The target is a nitroreductase from Xanthobacteraceae.

Target sequence: MPDHGKLVPWRFILLEGEGRARAGAALADVLTQVEPDATPRRVEDERNRFLRAPVVVAVVSSAATHVKIPEIEQVLSSAAVVENLLIAATALGYGVTWLTEWPAYEPKARAALGLAEHERIAGFVYIGTATQKLEDRPRPNLDEIVTRF

Starting antibody Fv, with each chain numbered sequentially: VH: EVQLQESGPSLVKPSQTLSLTCSVTGDSISTGFWSWIRKFPGNKLEYMGYIFLDGSTYYHPSLKSRISITRDTSKNQYYLQLNSVTTEDTATYYCASSPNEVWGAGTTVTVSS VL: DIVLTQSPATLSVTPGDSVSLSCRASQSIGIVLHWYQQKSHESPRLLIKYADMLVSGIPSRFSGSGSGTDFTLSINSVETEDFGMYFCQQLLTDPLTFGGGTKLEIK

Computed backbone of the complex, before any changes:
Amino acid sequence: MPDHGKLVPWRFILLEGEGRARAGAALADVLTQVEPDATPRRVEDERNRFLRAPVVVAVVSSAATHVKIPEIEQVLSSAAVVENLLIAATALGYGVTWLTEWPAYEPKARAALGLAEHERIAGFVYIGTATQKLEDRPRPNLDEIVTRF
Amino acid sequence: EVQLQESGPSLVKPSQTLSLTCSVTGDSISTGFWSWIRKFPGNKLEYMGYIFLDGSTYYHPSLKSRISITRDTSKNQYYLQLNSVTTEDTATYYCASSPNEVWGAGTTVTVSS
Amino acid sequence: DIVLTQSPATLSVTPGDSVSLSCRASQSIGIVLHWYQQKSHESPRLLIKYADMLVSGIPSRFSGSGSGTDFTLSINSVETEDFGMYFCQQLLTDPLTFGGGTKLEIK
């Protein structure tokens, strides 16, 4: 686990069992407030968002003002935690998907998931049984993403 | 409109099993989660547990050794079984849709010799 | 377990008064708090979801506020039909827990 001078600026919220349904219902109710013209189908899709996997892990950045550690470095460490979780779950033979989408950015959605005002969602990691291998993704063109000093 | 109604015995003897039925109309119990809550004399409420759309359950840790929540989707009913009851299980029992929190009318169960 | 402490235990008011009921959580629960009303011989009725979201069909004289550990249910100009018990519930972590209740009664 990445550690930044023994500062741990991240935490996990484990969504399993009813917690997935409660979190989905909370997001559906927030959606009706922030998007009053959302269709019934869109609201129901949000209610069921976390039911698509038996386990969902919300990786939370708890980055805050610190006397020595810039906030950006704390946020970056939470992204590294998400990647470590993906690698570990894959190594154990699970299927995994990292998503953010609107709940990661809407302040009321974050509060409805129990986040403090300064906290942000680095990602939702959906973990389930891998029944189908994913193909390797196309690689970016190195000339487009590499520059020489 | 979702409606829930509890049914079952009003008197149960100590050491027996309390069995209650919740009948649901206006929604399918195959969606969401469905819970049991009880209210003790003195107005203390306790969330007992739930059954979820895939048949999985959650039980309050203090009840886990003696509680069972089951369902029959063809009848749109779900059930509470509480084994080895004592007088401390005397309460009004509610079924509820969670998290929508529509509650049944409640049924009072007395555990007494 | 998260303990919810409601105060006052009893609140005596005259119809037309405006009142506030308090619910305090033993640890932060964000906004994951519901408010219920239970009148004599009735089942609980959900009033407010997630601290401040008024449930459809509930009169607008009811409102909720707060976050973290301190939450308030407000009733603007109490009507005679409002007397009864009021409970808060946290839904953030298992086991889900309720407050001890506030009795709203006629003065």
């Amino acid at each position: 686990m990445p550690d930044h001078g023994k500062l741990v600026p991240w935490r996990f919220i484990l969504l399993e069992g009813e917690g997935r349904a409660r979190a989905g219902a909370a997001l559906a109710d927030v959606l009706t407030q922030v998007e009053p013209d959302a269709t019934p189908r869109r609201v129901e899709d949000e209610r069921n968002r976390f039911l698509r996997a038996p386990v969902v892990v919300a990786v939370v950045s708890s980055a805050a003002t610190h006397v020595k550690i810039p906030e950006i470095e704390q946020v970056l460490s939470s992204a590294a935690v998400v990647e470590n979780l993906l690698i570990a779950a894959t190594a154990l033979g699970y299927g995994v998907t990292w998503l953010t989408e609107w709940p990661a950015y809407e302040p009321k959605a974050r509060a409805a998931l129990g986040l403090a005002e300064h906290e942000r969602i680095a990602g939702f990691v959906y973990i389930g049984t891998a029944t189908q291998k994913l193909e390797d993704r196309p690689r970016p063109n190195l000339d487009e993403i590499v520059t020489r000093f | 409109e979702v409606q829930l109604q509890e049914s079952g015995p009003s008197l149960v003897k100590p050491s027996q099993t309390l069995s209650l039925t919740c009948s649901v109309t206006g929604d399918s119990i195959s969606t969401g989660f469905w819970s049991w809550i009880r209210k003790f004399p003195g107005n203390k409420l306790e969330y007992m547990g739930y059954i979820f759309l895939d048949g999985s359950t959650y039980y309050h840790p203090s009840l886990k050794s003696r509680i069972s929540i089951t369902r029959d989707t063809s009848k749109n009913q779900y059930y509470l079984q509480l084994n080895s009851v004592t007088t401390e299980d005397t309460a009004t029992y509610y079924c509820a849709s969670s998290p929508n929190e529509v509650w049944g009318a409640g049924t009072t169960v007395t555990v007494s010799s | 377990d998260i303990v919810l402490t409601q105060s006052p235990a009893t609140l005596s008011v005259t119809p037309g008064d405006s009142v506030s009921l308090s619910c305090r959580a033993s640890q932060s629960i964000g906004i994951v708090l519901h408010w219920y009303q239970q009148k004599s011989h009735e089942s609980p009725r959900l009033l407010i979801k997630y601290a401040d979201m008024l449930v459809s069909g509930i009169p607008s004289r009811f409102s909720g506020s707060g976050s973290g550990t301190d939450f308030t249910l407000s009733i603007n100009s109490v009507e005679t039909e409002d007397f009864g018990m009021y409970f808060c519930q946290q839904l953030l972590t298992d086991p889900l827990t309720f407050g001890g209740g506030t009795k709203l009664e006629i003065k």

Nothing here is measured: every structure and every effect on binding is a computed prediction.

## Step 1: heavy F52L

Heavy Phe52, in CDR-H2, packs against Ala21 and Leu51 of the target. Carrying F52L, the complex is predicted to be less stable than the running best, which is still the starting design. Leucine only grazes target Gly17, Glu18, Arg20 and Ala21. It probably lacks the reach and flat face of the ring, so phenylalanine stays.

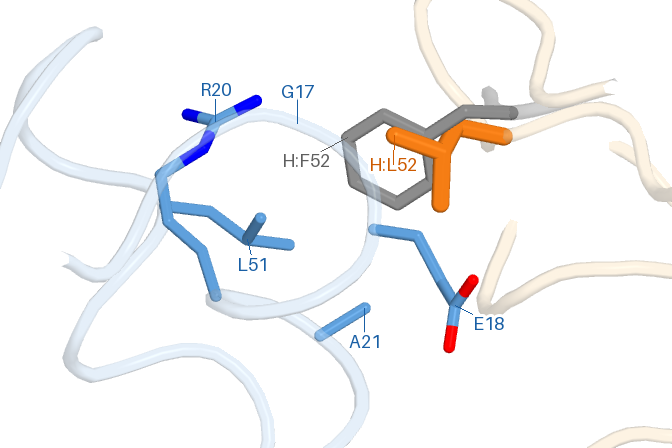
Heavy F52L near target Gly17, Glu18, Arg20, Ala21 and Leu51, with the old side chain gray, the new one orange and target residues blue. In every panel, a dashed line is a polar contact in that particular model; the text counts only contacts that most of the models share.

## Step 2: heavy F33W and light I31R

Heavy Phe33, in CDR-H1, rests on target Glu18 and Ala21. Light Ile31, in CDR-L1, packs against target Lys108, Ala111 and Ala112 and shares a backbone hydrogen bond with Ala111. In terms of predicted binding, F33W with I31R is a large setback from the running best. The variant has no reliable pose. Arginine near target Lys108 could be repelled, but the pair cannot show which mutation is responsible, and it is dropped.

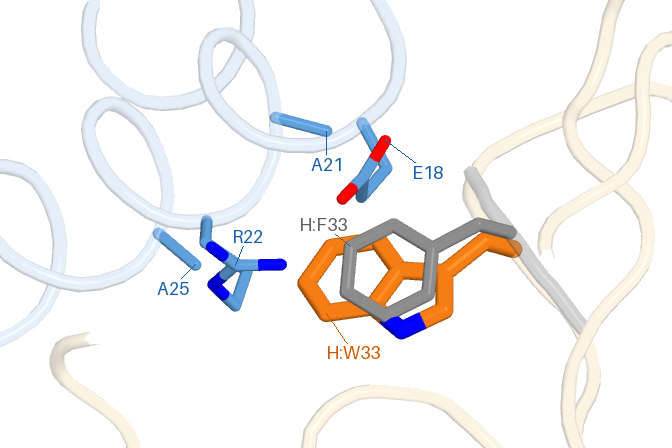
Heavy F33W with target Glu18, Ala21, Arg22 and Ala25.

## Step 3: heavy F33Y and light L91E

F33Y adds a hydroxyl to the ring that lies on target Glu18 and Ala21. L91E replaces a CDR-L3 leucine that packs on target Arg22 and hydrogen-bonds to it through its backbone. When binding is computed, the pair hurts it, and neither mutation is kept. The placement is too uncertain to read contacts from. Glutamate might be expected to suit an arginine, but it also removes a nonpolar surface; the two mutations' effects cannot be separated.

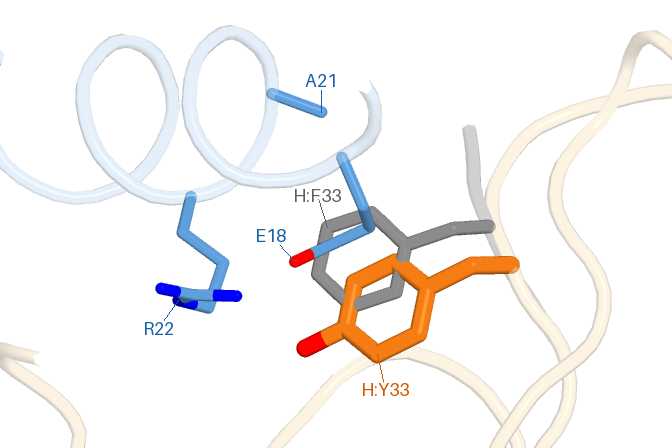
Heavy F33Y with target Glu18, Ala21 and Arg22.

## Step 4: light M53F

Light Met53, in CDR-L2, lies against target Asp29, Val30, Gln33 and Lys108. If M53F is tested, it should come out behind the running best. Phenylalanine keeps these contacts except Lys108, and light Ile31 loses its hold on that lysine too. The rigid ring may disturb the surrounding packing, and methionine is retained.

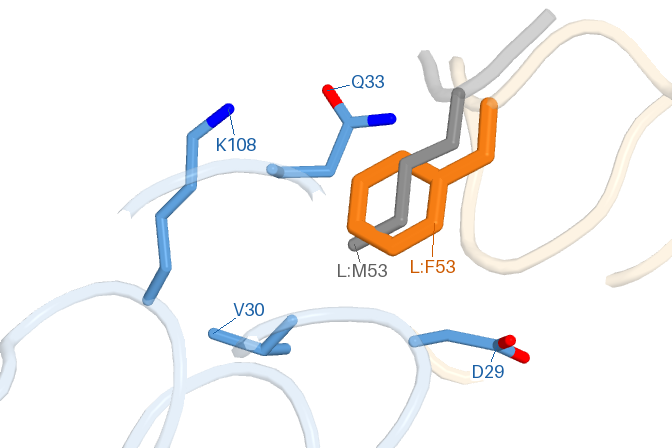
Light M53F with target Asp29, Val30, Gln33 and Lys108.

## Step 5: heavy Y50V and D54F

Both positions are in CDR-H2. Heavy Tyr50 packs on target Glu18 and hydrogen-bonds to its backbone, while heavy Asp54 has no consistent partner. The double change is predicted to hurt binding badly and is discarded. No dependable pose emerges. Valine has neither tyrosine's reach nor its hydroxyl, a plausible cost, though the added phenylalanine may also matter.

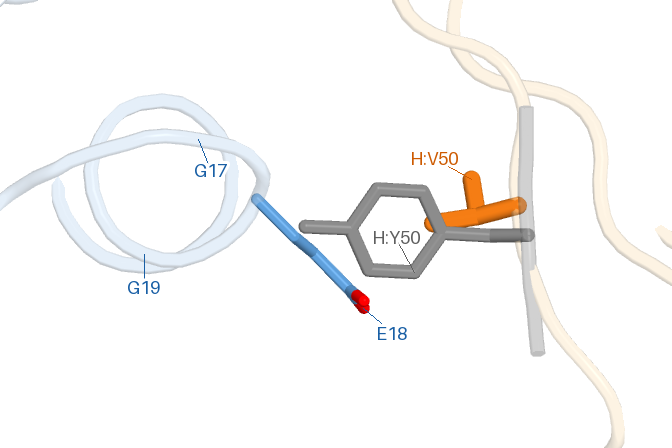
Heavy Y50V with target Gly17, Glu18 and Gly19.

## Step 6: light D52W

Light Asp52, in CDR-L2, forms a salt bridge with target Lys108. As a variant of the running best, D52W is a weaker predicted binder. Tryptophan packs on target Gln33 and Lys108, but the salt bridge is gone, and light Ile31 and Met53 both lose contact with the lysine. The new packing apparently cannot repay these losses, so aspartate stays.

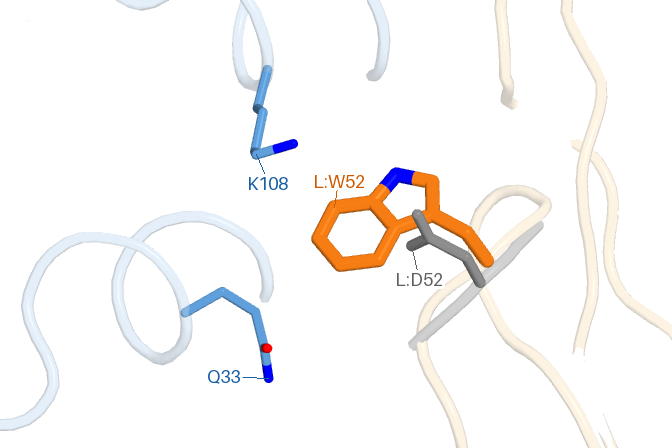
Light D52W with target Gln33 and Lys108.

## Step 7: light D52G and D94G

Light Asp52 pairs with target Lys108. Light Asp94, in CDR-L3, pairs with target Arg22 but also sits near the like charge of target Glu18. Carrying both glycines, the modelled complex appears far less stable than the running best, and the pair is rejected. Its pose is unresolved. Removing both salt bridges and loosening both loops could explain this, though each mutation's share is unknown.

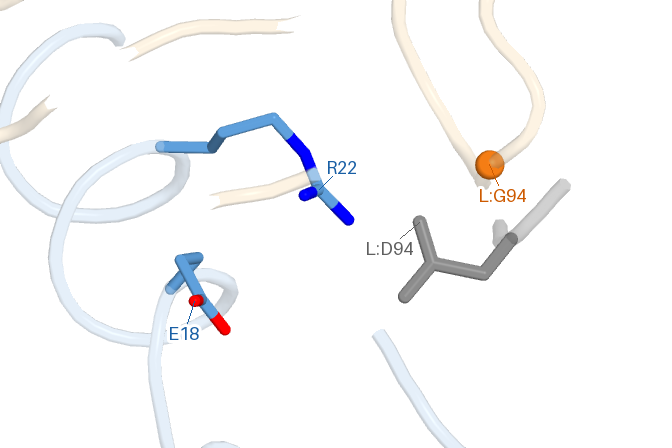
Light D94G with target Glu18 and Arg22.

## Step 8: light M53I

M53I puts a branched side chain in place of the methionine touching target Asp29, Val30, Gln33 and Lys108. In terms of predicted binding, it is neither a clear gain nor a clear loss, and the running best stands. Isoleucine touches only target Asp29 and Gln33, so the other contacts seem dispensable. This suggests that phenylalanine's trouble in step 4 comes from its bulk or shape more than from its own missing lysine contact.

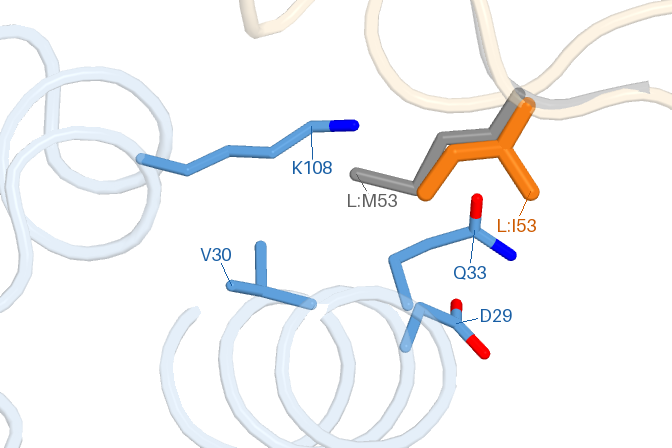
Light M53I with target Asp29, Val30, Gln33 and Lys108.

## Step 9: heavy P99N

Heavy Pro99, in CDR-H3, makes no lasting contact with the target. Computed binding improves with P99N, which becomes the running best. Asparagine merely brushes target Arg22 and Ala25, too little to explain the gain. Releasing proline's backbone constraint may let the loop settle more comfortably.

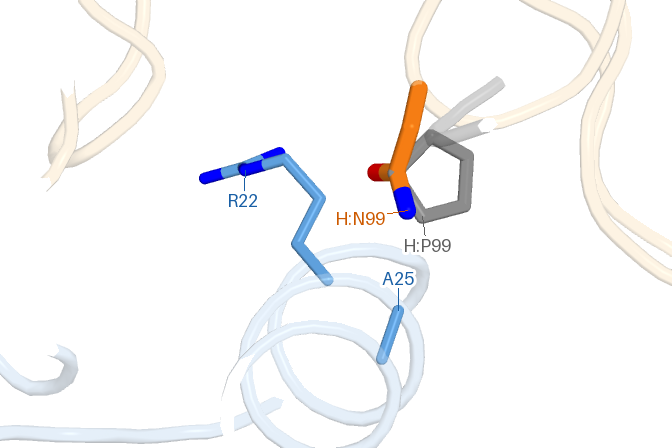
Heavy P99N with target Arg22 and Ala25.

## Step 10: light Y50V and D94H

Light Tyr50, in CDR-L2, packs on target Ala26 and Asp29 and hydrogen-bonds to the Ala26 backbone. Light Asp94 sits between an attractive target Arg22 and a repulsive Glu18. If tested, the pair should come out ahead of the running best, so both mutations are carried forward.

Valine keeps the packing without the hydrogen bond. Histidine hydrogen-bonds to both Glu18 and Arg22, giving up the salt bridge but removing the repulsion. Nearby, light Asp52 gains a hydrogen bond to target Gln33, light Lys49 packs on target Asp29 and light Leu91 on target Arg22, while light Met53 leaves target Val30 and Lys108. Relief of the charge conflict is a plausible reason, but neither mutation can be credited alone.

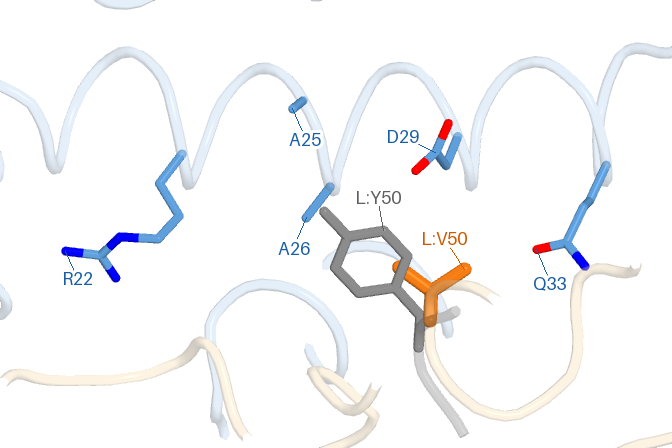
Light Y50V with target Arg22, Ala25, Ala26, Asp29 and Gln33.

## Step 11: light D52N and L96F

Light Asp52 now engages both Gln33 and Lys108 of the target, and light Leu96, in CDR-L3, packs on target Arg22. Changing them to asparagine and phenylalanine is expected to hurt binding severely, and both are left as they were. There is no trustworthy pose. Asparagine keeps aspartate's shape without its charge, so the result fits a need for the salt bridge, although crowding by the new ring could equally be the cause.

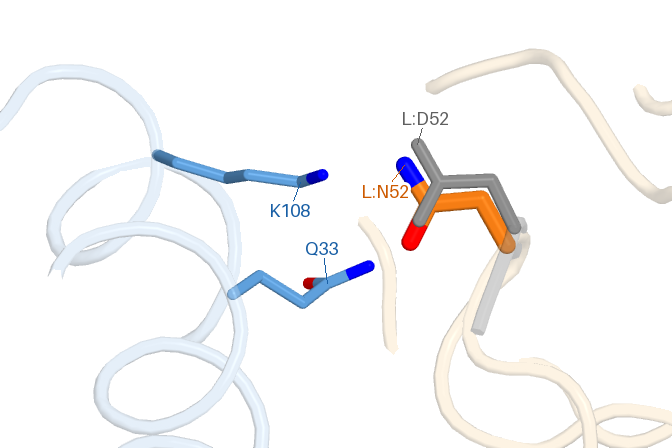
Light D52N, laid onto the earlier design's pose, with target Gln33 and Lys108.

## Step 12: light I29Y

Light Ile29, in CDR-L1, is only in marginal contact with target Ala111 and Gly114. As a variant of the running best, I29Y is predicted to bind more weakly and is set aside. Tyrosine finds no steady partner, and light Leu91 stops packing on target Arg22. The effect is probably indirect, with the larger side chain shifting the neighboring loops.

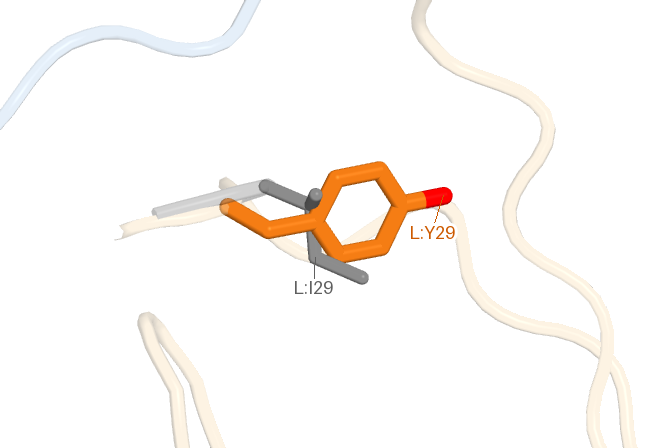
Light I29Y, with no target residue close enough to be drawn.

## Step 13: heavy F52Y

In the running best, heavy Phe52 packs on target Gly17, Glu18 and Ala21. Carrying F52Y, the modelled complex appears about as stable as before, so phenylalanine remains. Tyrosine makes the same contacts, although light Leu96 loses its packing on target Arg22. Together with step 1, this suggests that the aromatic ring matters and the hydroxyl adds little.

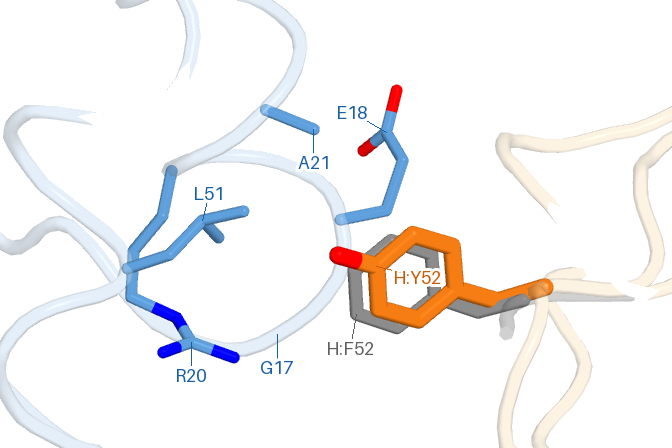
Heavy F52Y with target Gly17, Glu18, Arg20, Ala21 and Leu51.

## Step 14: heavy N99E

Heavy Asn99 lightly touches target Arg22 and Ala25. In terms of predicted binding, N99E is a step backward from the running best, and asparagine is kept. Glutamate packs on target Ala25 without forming a salt bridge to Arg22, and heavy Glu101 is no longer close to the like charge of target Asp29. These contacts do not explain the loss; an unpaired charge at the interface may be the cost.

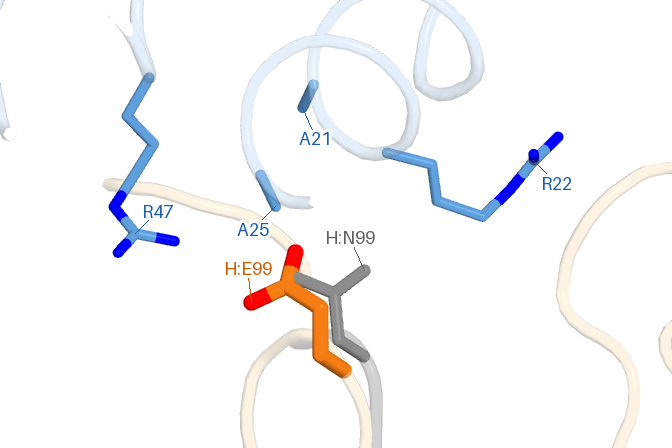
Heavy N99E with target Ala21, Arg22, Ala25 and Arg47.

## Step 15: heavy F33W

Heavy Phe33 now packs only on target Glu18. Evaluated alone, F33W is predicted to help binding, and it becomes the running best. Tryptophan hydrogen-bonds to Glu18 and packs across Glu18, Ala21 and Arg22. Its broad ring and NH donor apparently outweigh the lost hydrogen bonds from heavy Tyr50 to Glu18 and from light His94 to Arg22, along with light Leu91's packing on Arg22. This casts suspicion on light I31R in step 2, although the rest of the binder has changed since then.

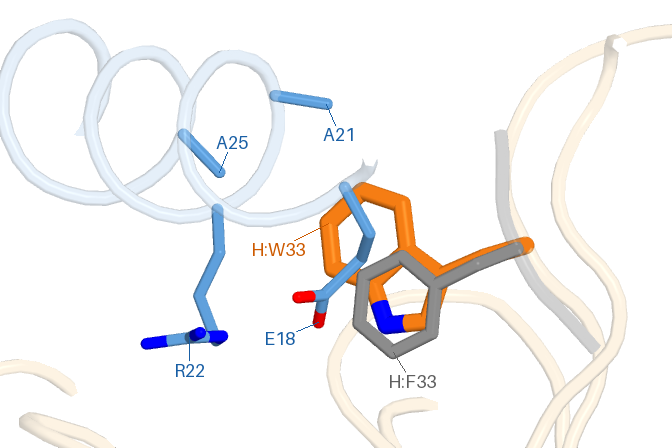
Heavy F33W with target Glu18, Ala21, Arg22 and Ala25.

## What the predictions favor

The best design overall carries heavy F33W and P99N with light Y50V and D94H. It is predicted to bind far better than the starting design, with a confidently modelled interface.

Final sequences: VH: EVQLQESGPSLVKPSQTLSLTCSVTGDSISTGWWSWIRKFPGNKLEYMGYIFLDGSTYYHPSLKSRISITRDTSKNQYYLQLNSVTTEDTATYYCASSNNEVWGAGTTVTVSS VL: DIVLTQSPATLSVTPGDSVSLSCRASQSIGIVLHWYQQKSHESPRLLIKVADMLVSGIPSRFSGSGSGTDFTLSINSVETEDFGMYFCQQLLTHPLTFGGGTKLEIK

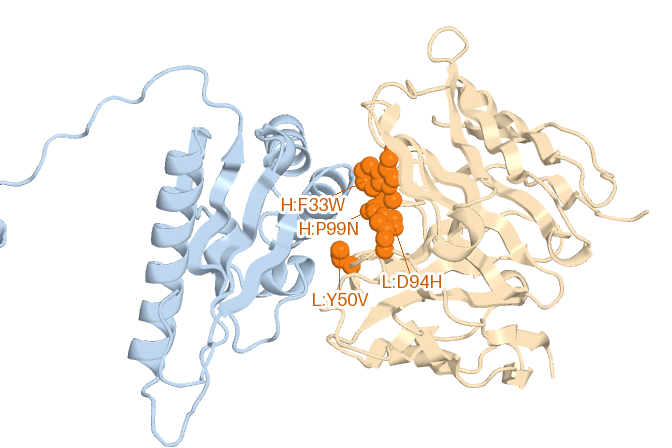
The whole final complex, with the target pale blue, the binder pale orange and side chains that differ from the start as orange spheres.

Around the target's helical Glu18, Ala21 and Arg22, the predictions favor aromatic rings and neutral hydrogen-bonding groups: tryptophan at heavy 33 and phenylalanine or tyrosine at heavy 52. Heavy Tyr50 and light His94 also engage Glu18, while the backbones of light Leu91 and Leu92 hydrogen-bond to Arg22. At heavy 99, asparagine is preferred to proline or glutamate.

Target Asp29 and Lys108 are met by opposite charges, light framework Lys49 and light Asp52, and every variant replacing that aspartate fares worse. Moderate nonpolar side chains supply the surrounding packing: light Ile31 and Val32 by target Ala111 and Ala112, light Val50 by target Ala26, and methionine or isoleucine at light 53. Light Val50 and His94 are supported only as a pair.

The predictions argue against large rings at light 29, 52 and 53, leucine at heavy 52 and, less certainly, a positive charge at light 31.